Q: The target is a YokE-like PH domain-containing protein from Bacillus.

Target sequence: MNTLLTEAKHMLHYDEIIISSIKCSLETFQYRGAARPGVLILTNQKLFFYGPNMLGKAMFEEYSYHEISTIKEQKNLFGTKISILYGTEWVKFKYIQSSNPEAFVEKVREKILLSK

Starting nanobody, numbered sequentially along the chain: QVQLQESGGGLVQAGGSLRLSCAASGNIFRIVKMGWYRQAPGKEREFVAGIDSYGGTKYADSVKGRFTISRDNAKNTVYLQMNSLKPEDTAVYYCAVAALNPSRPRRGDVYWGQGTQVTVSS

Folding the sequences together gives this model.
């Protein structure tokens, strides 16, 4: 986590403040269940996913709070899945590594509400 | 495709100065972040300096007050002015650029240059 989070911080604005973060995987191709491991970071400016270098290139995705219409959490026997509806597209995060993913989701909902 | 070209490295005596340049070219929608990293023989690559799209800067403690990062947005170029150089600054310096993909404006990738050698003799 520390090395991954340190790398992710270098991608944020200097004045951007991290509120919370969770280790997870971004679903990249639905048909084969492919997912990119990384960290999902809640900041005072945006929701941000950073995928560290794997097979050539690190990647990131940025999600503006005002464009997220909903966030939901689904828990089953094998773990937690978090999904956001961003514009018209569902963005899905799997393999959540947190003892309290509900707290992360509620903080994101709070940011979405305040962005109205 | 994005390509990075570093330049400005070389051999310099302790106390001297060098200016590194890194120009990004290719299919770029927008550059979000630019920065410099370095790797000395037998060590891990370490962060040196970064500059964000708002002009905010960050420096490793070991270079604060001696190195200055800047960017020219019109040329997609980042610079590292290195003053008061020390032998421990000897390393291969790598440019890193975080740029948004023209096909997916929300998605970005991080690109790395080939590296430029800086050698500081005592």
């Amino acid at each position: 986590m520390n090395t991954l989070l340190t790398e992710a911080k270098h991608m944020l604005h200097y004045d951007e403040i991290i509120i919370s973060s969770i280790k997870c995987s971004l679903e990249t191709f639905q048909y084969r269940g492919a997912a990119r491991p990384g960290v999902l970071i809640l900041t005072n400016q945006k929701l941000f996913f950073y995928g560290p270098n794997m097979l050539g290139k690190a990647m990131f995705e940025e999600y503006s709070y005002h464009e997220i219409s909903t966030i939901k959490e689904q828990k089953n026997l094998f773990g937690t899945k978090i999904s956001i509806l961003y514009g018209t597209e569902w963005v899905k995060f799997k393999y959540i590594q947190s003892s309290n993913p509900e707290a992360f989701v509620e903080k994101v909902r709070e940011k979405i509400l305040l962005s109205k | 495709q994005v390509q990075l070209q570093e330049s400005g490295g070389g051999l310099v005596q302790a106390g001297g100065s060098l200016r590194l340049s890194c120009a990004a070219s290719g299919n770029i929608f927008r550059i979000v972040k630019m920065g410099w990293y370095r790797q000395a023989p037998g060590k891990e690559r370490e962060f040196v300096a970064g500059i964000d799209s708002y002009g905010g800067t960050k420096y490793a403690d070991s270079v604060k007050g001696r190195f200055t990062i800047s960017r020219d947005n019109a040329k997609n170029t980042v610079y590292l002015q290195m003053n008061s150089l020390k032998p421990e600054d000897t390393a291969v310096y790598y440019c890193a650029v975080a740029a948004l993909n023209p096909s997916r404006p929300r998605r970005g990738d991080v690109y790395w240059g080939q590296g430029t050698q800086v050698t500081v003799s005592s």

The structures and binding outcomes here are computer predictions, not measurements.

What happens with Tyr54Trp and Gly108Ala in the binder?

A: The pair is predicted to impair binding severely. In the parent, Tyr54 in CDR2 rests against target His13, and Gly108 in CDR3 shares a backbone hydrogen bond with target Phe60. The variant has no reliable modelled pose, so neither mutation can be singled out.

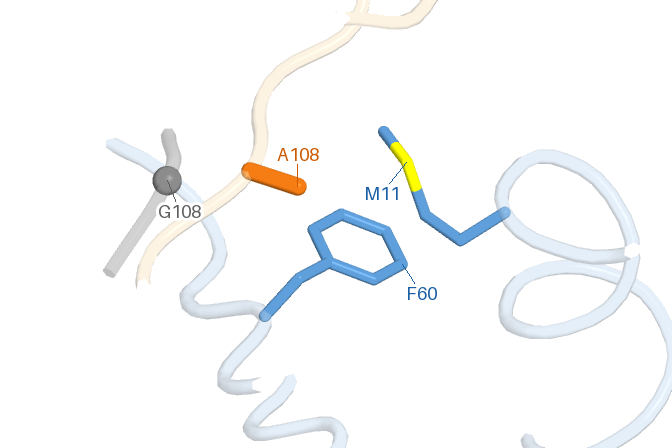
Gly108Ala near target Met11 and Phe60, with the old residue gray, the new one orange and target residues blue. Each close-up shows one of several predicted models, with close polar atoms joined by dashes; only those that persist from model to model count as bonds in the text.

Q: What about Ser53Leu with Arg106Asn?

A: Predicted binding is essentially unchanged, and the parent stays. In CDR2, Leu53 lacks serine's hydrogen bond to target His13, and Asp52 loses its bond to the target's Tyr14 backbone. In CDR3, Asn106 gives up contact with target Tyr63 but adds another hydrogen bond to the target's Glu62 backbone. Binder Asp109 also gains a salt bridge with target Lys57, so gains and losses may cancel.

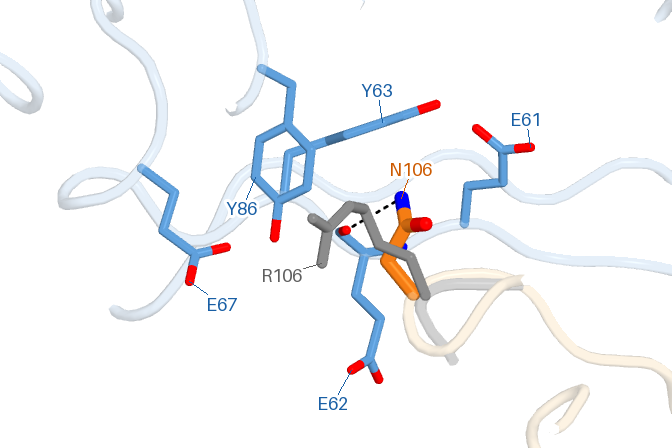
Arg106Asn beside target Glu62, Tyr63 and Tyr86.

Q: How does Tyr111Lys fare?

A: It is predicted to impair binding. This CDR3 tyrosine lies against target Lys57, whereas lysine finds no lasting contact. An aromatic ring probably suits that neighbor better than a second positive charge does.

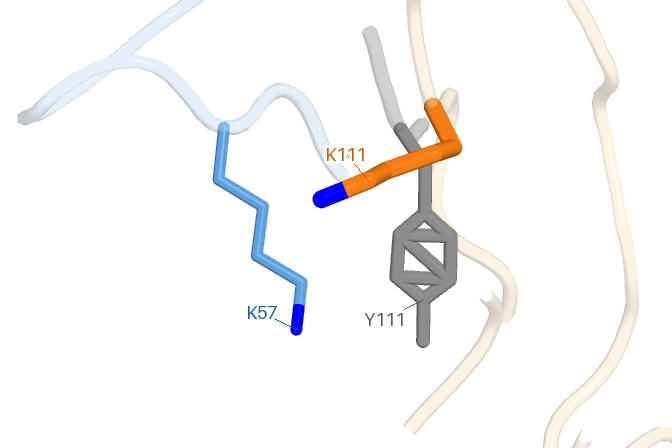
Tyr111Lys beside target Lys57.

Q: And Lys33Arg together with Arg107Met?

A: Impaired binding is the prediction. Arg33 in CDR1 keeps lysine's hydrogen bonds to the backbone of target His10 and Leu12, while its packing moves from Leu12 to His10. Met107 in CDR3 still touches target Glu61 but no longer Met59. Removing a positive charge beside that glutamate may be costly, though the mutations are not tested separately.

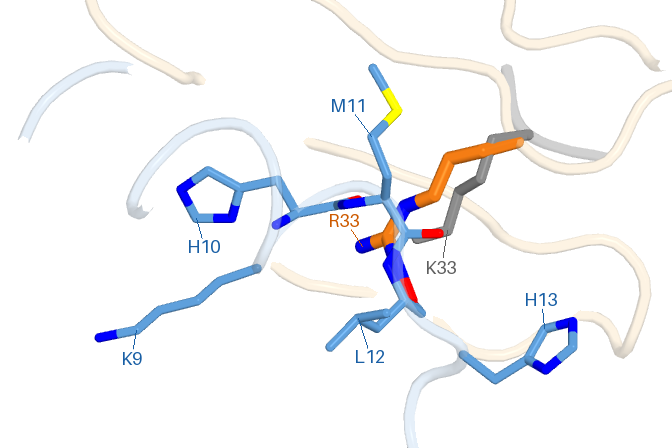
Lys33Arg near target His10, Met11 and Leu12.

Q: What do Thr57Ser and Val110Thr do?

A: They leave predicted binding about the same and are not kept. CDR2 position 57 only grazes target Tyr14 either way. In CDR3, threonine is close to valine in shape and preserves the contact with target Met11. It trades packing on target Ala58 for an extra hydrogen bond to that residue's backbone, while binder Asp109 loses touch with target Lys57.

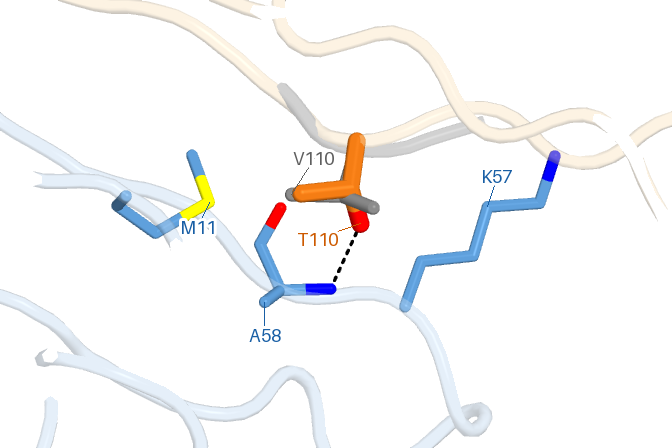
Val110Thr with target Met11, Lys57 and Ala58.

Q: What about Gly108Ser alone?

A: This mutation is predicted to impair binding. Serine keeps the backbone bond to target Phe60 and adds packing there, but the nanobody shifts. Despite new contacts with target Glu61, binder Lys33 and Tyr37 lose their hydrogen bonds to target His10. This suggests that even a small side chain at 108 does not fit the original pose.

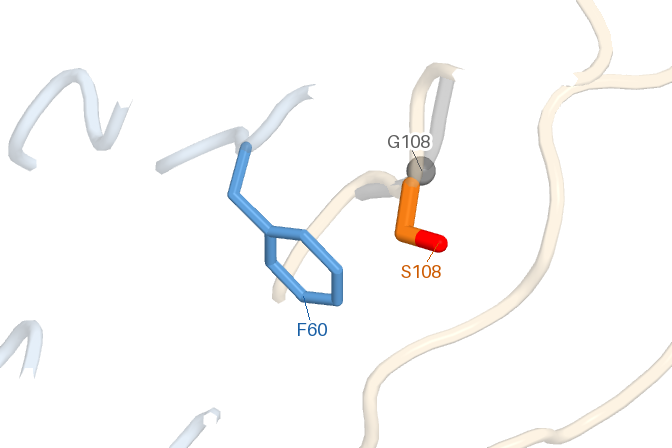
Gly108Ser beside target Phe60.

Q: How about Tyr54Leu and Gly56Tyr, both in CDR2?

A: Together they are predicted to impair binding. Leu54 still meets target His13, and Tyr56 lies against target Tyr14 and Asp15, where glycine hardly reaches Tyr14. Contacts are gained, so they do not explain the decline.

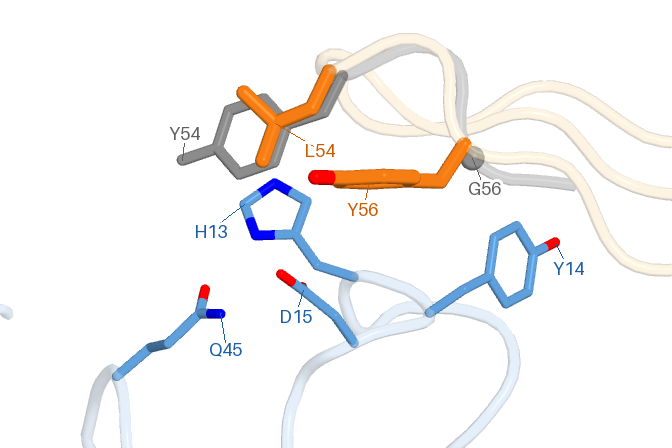
Tyr54Leu and Gly56Tyr near target His13, Tyr14 and Asp15.

Q: What comes of Lys58Ser with Gly108Arg?

A: Predicted binding is greatly impaired. In the parent, Lys58 in CDR2 leans on target Tyr14 and Gly108 bonds to target Phe60, but the variant cannot be placed with confidence. Crowding at 108 would fit the alanine and serine results, although Lys58Ser may contribute.

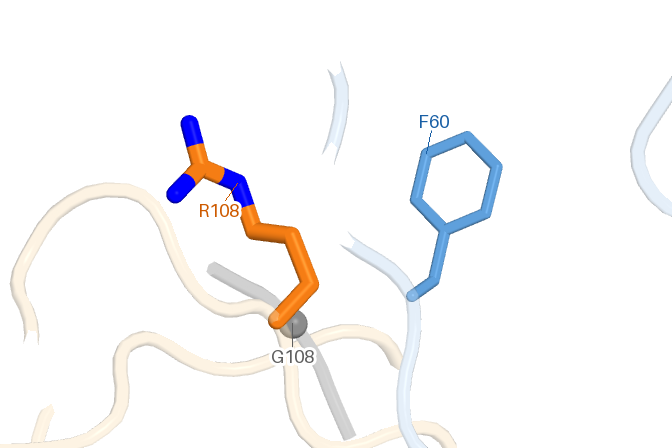
Gly108Arg beside target Phe60.

Q: And Gly56Phe by itself?

A: It is predicted to impair binding. The ring makes fuller contact with target Tyr14, while binder Ala98 loses contact with target Met11. CDR2 may need glycine's small size or backbone freedom more than it needs extra packing.

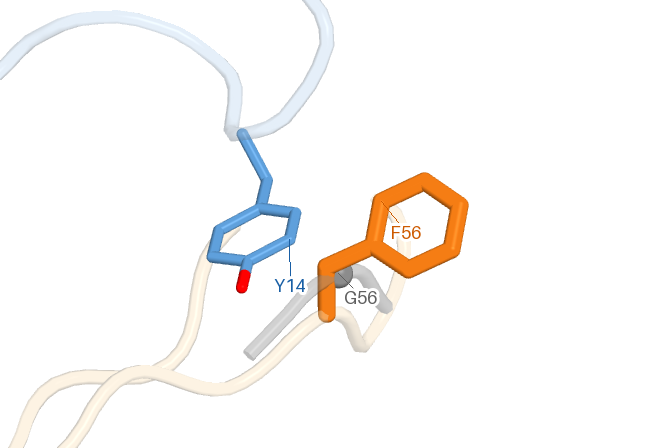
Gly56Phe beside target Tyr14.

Q: What does Tyr111Pro do?

A: Binding is predicted to be impaired, and no dependable pose emerges. Proline removes the aromatic ring that rests on target Lys57 and also restricts the backbone. As with lysine at this position, losing the ring is a plausible cause.

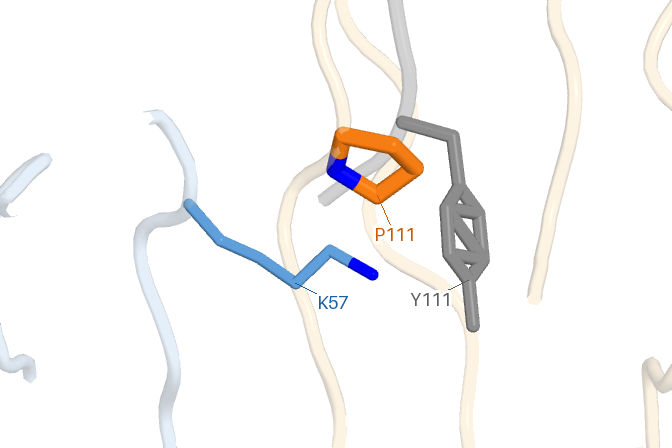
Tyr111Pro near target Lys57.

Q: How do Asp52Asn and Asp109Met fare?

A: This variant is predicted to impair binding. Met109 in CDR3 extends the contact with target Lys57 to Ala58 and Met59. In CDR2, however, Asn52 only brushes target His13 and Tyr14, losing aspartate's packing and hydrogen bond. Binder Tyr37 and Ser53 also lose their bonds to target His10 and His13, and these losses may outweigh the gain.

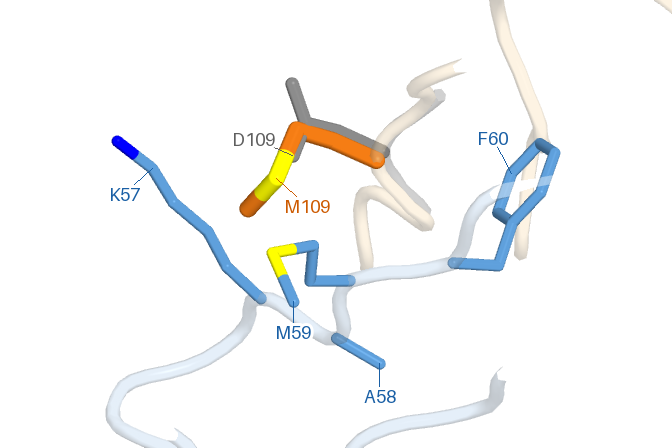
Asp109Met along target Lys57, Ala58 and Met59.

Q: What about Ser53Thr with Ala98Leu?

A: The prediction is sharply impaired binding, with no trustworthy pose. In the parent, Ser53 hydrogen-bonds to target His13, and Ala98 in CDR3 sits against target Met11 and Phe60. Leucine may be too bulky there, but its effect cannot be separated from threonine's.

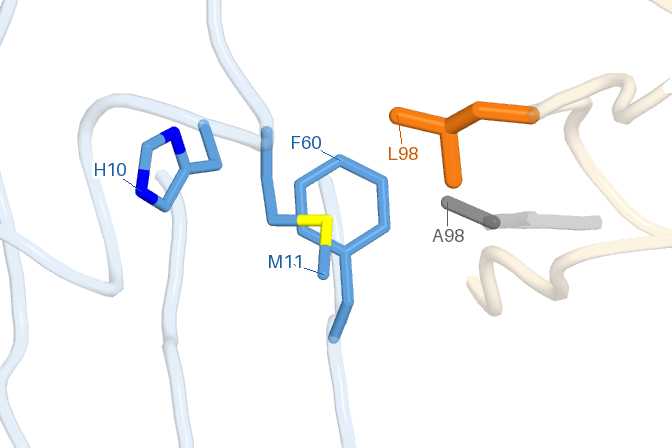
Ala98Leu near target His10, Met11 and Phe60.

Q: And Arg106Gln?

A: It is predicted to improve binding, and this variant becomes the parent. Glutamine keeps the backbone bond with target Glu62 and the packing on Tyr86, exchanging contact with Tyr63 for a hydrogen bond to Glu89. Binder Arg104 gains a salt bridge with target Glu61. These polar gains seem to outweigh the contacts that binder Tyr37 and Ala98 lose with target His10 and Met11. The shorter asparagine makes no such bond to Glu89.

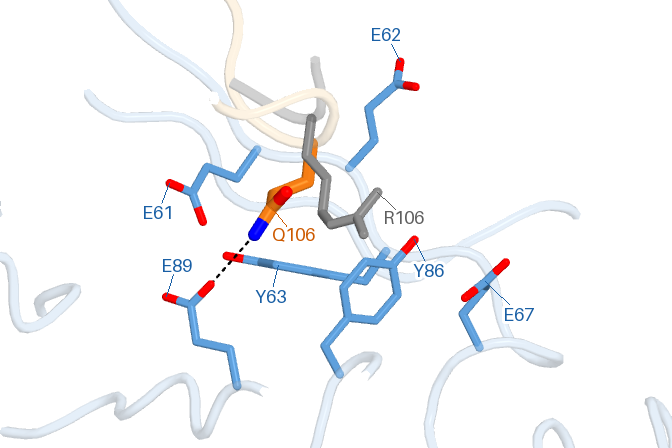
Arg106Gln among target Glu62, Tyr63, Tyr86 and Glu89.

Q: On that parent, what do Val32Pro and Tyr54Lys do?

A: Predicted binding improves, and both are carried forward. Pro32 in CDR1 touches target Phe60 as valine does. Lys54 retains contact with target His13 and adds a salt bridge to Asp15 and a hydrogen bond to Gln45, partners well suited to its charged tip. Binder Ala98 also regains target Met11. Neither mutation can take the credit alone.

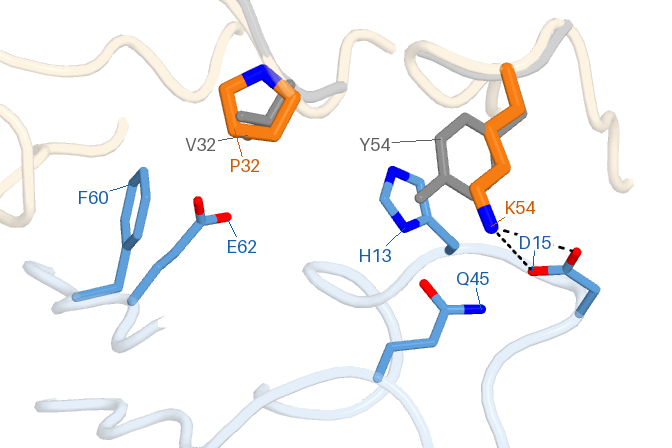
Tyr54Lys and Val32Pro with target His13, Asp15, Gln45 and Phe60.

Q: What happens with Pro32Ala?

A: It is predicted to impair binding markedly. Alanine loses the contact with target Phe60, the nanobody moves, and binder Lys33 loses its bonds to the backbone of target His10 and Leu12. Valine and proline both reach Phe60, so a little more nonpolar bulk than alanine offers seems necessary.

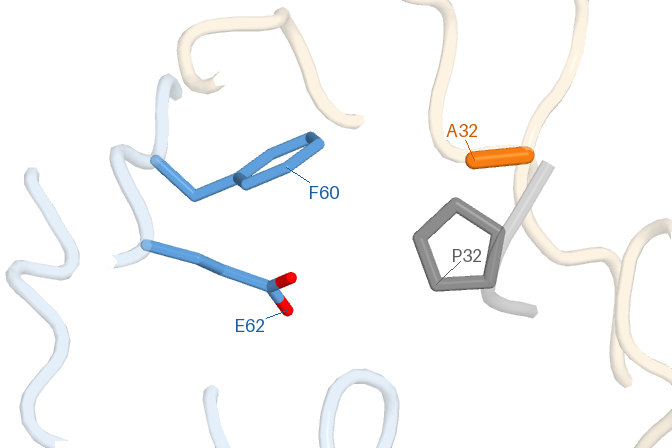
Pro32Ala near target Phe60 and Glu62.

Q: How about Lys33Phe?

A: Improved binding is predicted, making this the new parent. Lysine's hydrogen bonds to the target backbone and its contact with Tyr14 give way to ring packing on target His10 and Met11. Binder Lys58 now bonds to the backbone of target Lys9 and Leu12, and framework Tyr37 recovers its bond to His10. That apparently more than offsets the losses, which include binder Lys54's bond to target Gln45.

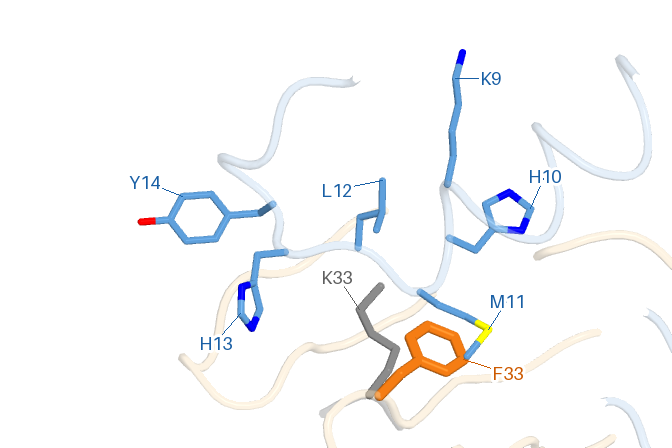
Lys33Phe beside target His10, Met11, Leu12 and Tyr14.

Q: What about Phe33Leu with Ala99Leu?

A: They are predicted to impair binding severely. The ring lying on target His10 and Met11 is removed, and CDR3 position 99, which only skims target Phe60, grows larger. Without a reliable pose, lost packing and crowding both remain possible.

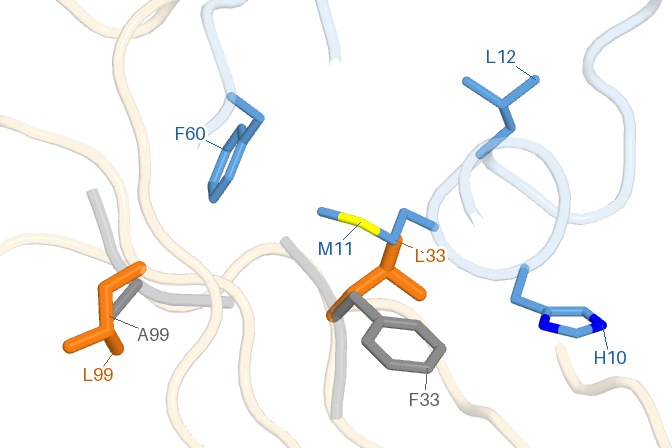
Phe33Leu and Ala99Leu overlaid on the parent's pose, with target His10, Met11 and Phe60.

Q: And Phe33Ile with Gly56Leu?

A: This pair is predicted to impair binding, so the parent stays. Ile33 touches target Met11 but not His10, and the hydrogen bonds gained by binder Tyr37 and Lys58 disappear. Leu56 presses on target Tyr14 and Asp15, while binder Asp52 comes close to the like-charged Asp15. Either mutation could be responsible.

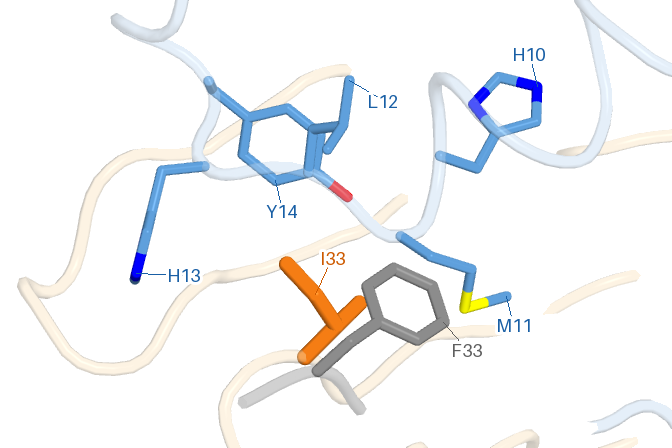
Phe33Ile near target His10, Met11 and Leu12.

Q: Which design comes out best overall?

A: The one carrying Val32Pro, Lys33Phe, Tyr54Lys and Arg106Gln, whose predicted binding is greatly improved over the start.

Its sequence: QVQLQESGGGLVQAGGSLRLSCAASGNIFRIPFMGWYRQAPGKEREFVAGIDSKGGTKYADSVKGRFTISRDNAKNTVYLQMNSLKPEDTAVYYCAVAALNPSRPQRGDVYWGQGTQVTVSS

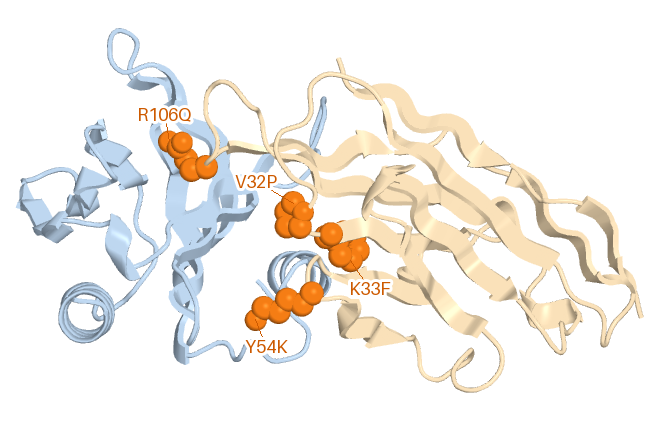
The whole complex, with the target pale blue, the binder pale orange and the mutated side chains as orange spheres.

Q: What does this target want from a binder?

A: The predictions favor a hold on two neighboring regions. Along target Lys9 to Asp15, they favor aromatic binder residues around His10: Phe33, with framework Tyr37 and Phe47. CDR2 supplies polar partners, with Asp52 and Lys58 bonding to the target backbone and Lys54 pairing with Asp15.

Along target Lys57 to Glu62, they favor backbone hydrogen bonds from CDR3 positions 106, 108 and 110, and nonpolar binder residues Pro32, Ala98 and Leu100 around target Phe60. Binder Gln106 reaches target Glu89, Arg104 and Arg107 pair with target Glu61, and Tyr111 rests on target Lys57.

They argue against replacing binder Gly56 or Gly108, shrinking position 32 to alanine, or removing the aromatic ring at 111. Less certainly, because those mutations come in pairs, they disfavor bulk at 98 or 99 and aliphatic replacements for Phe33.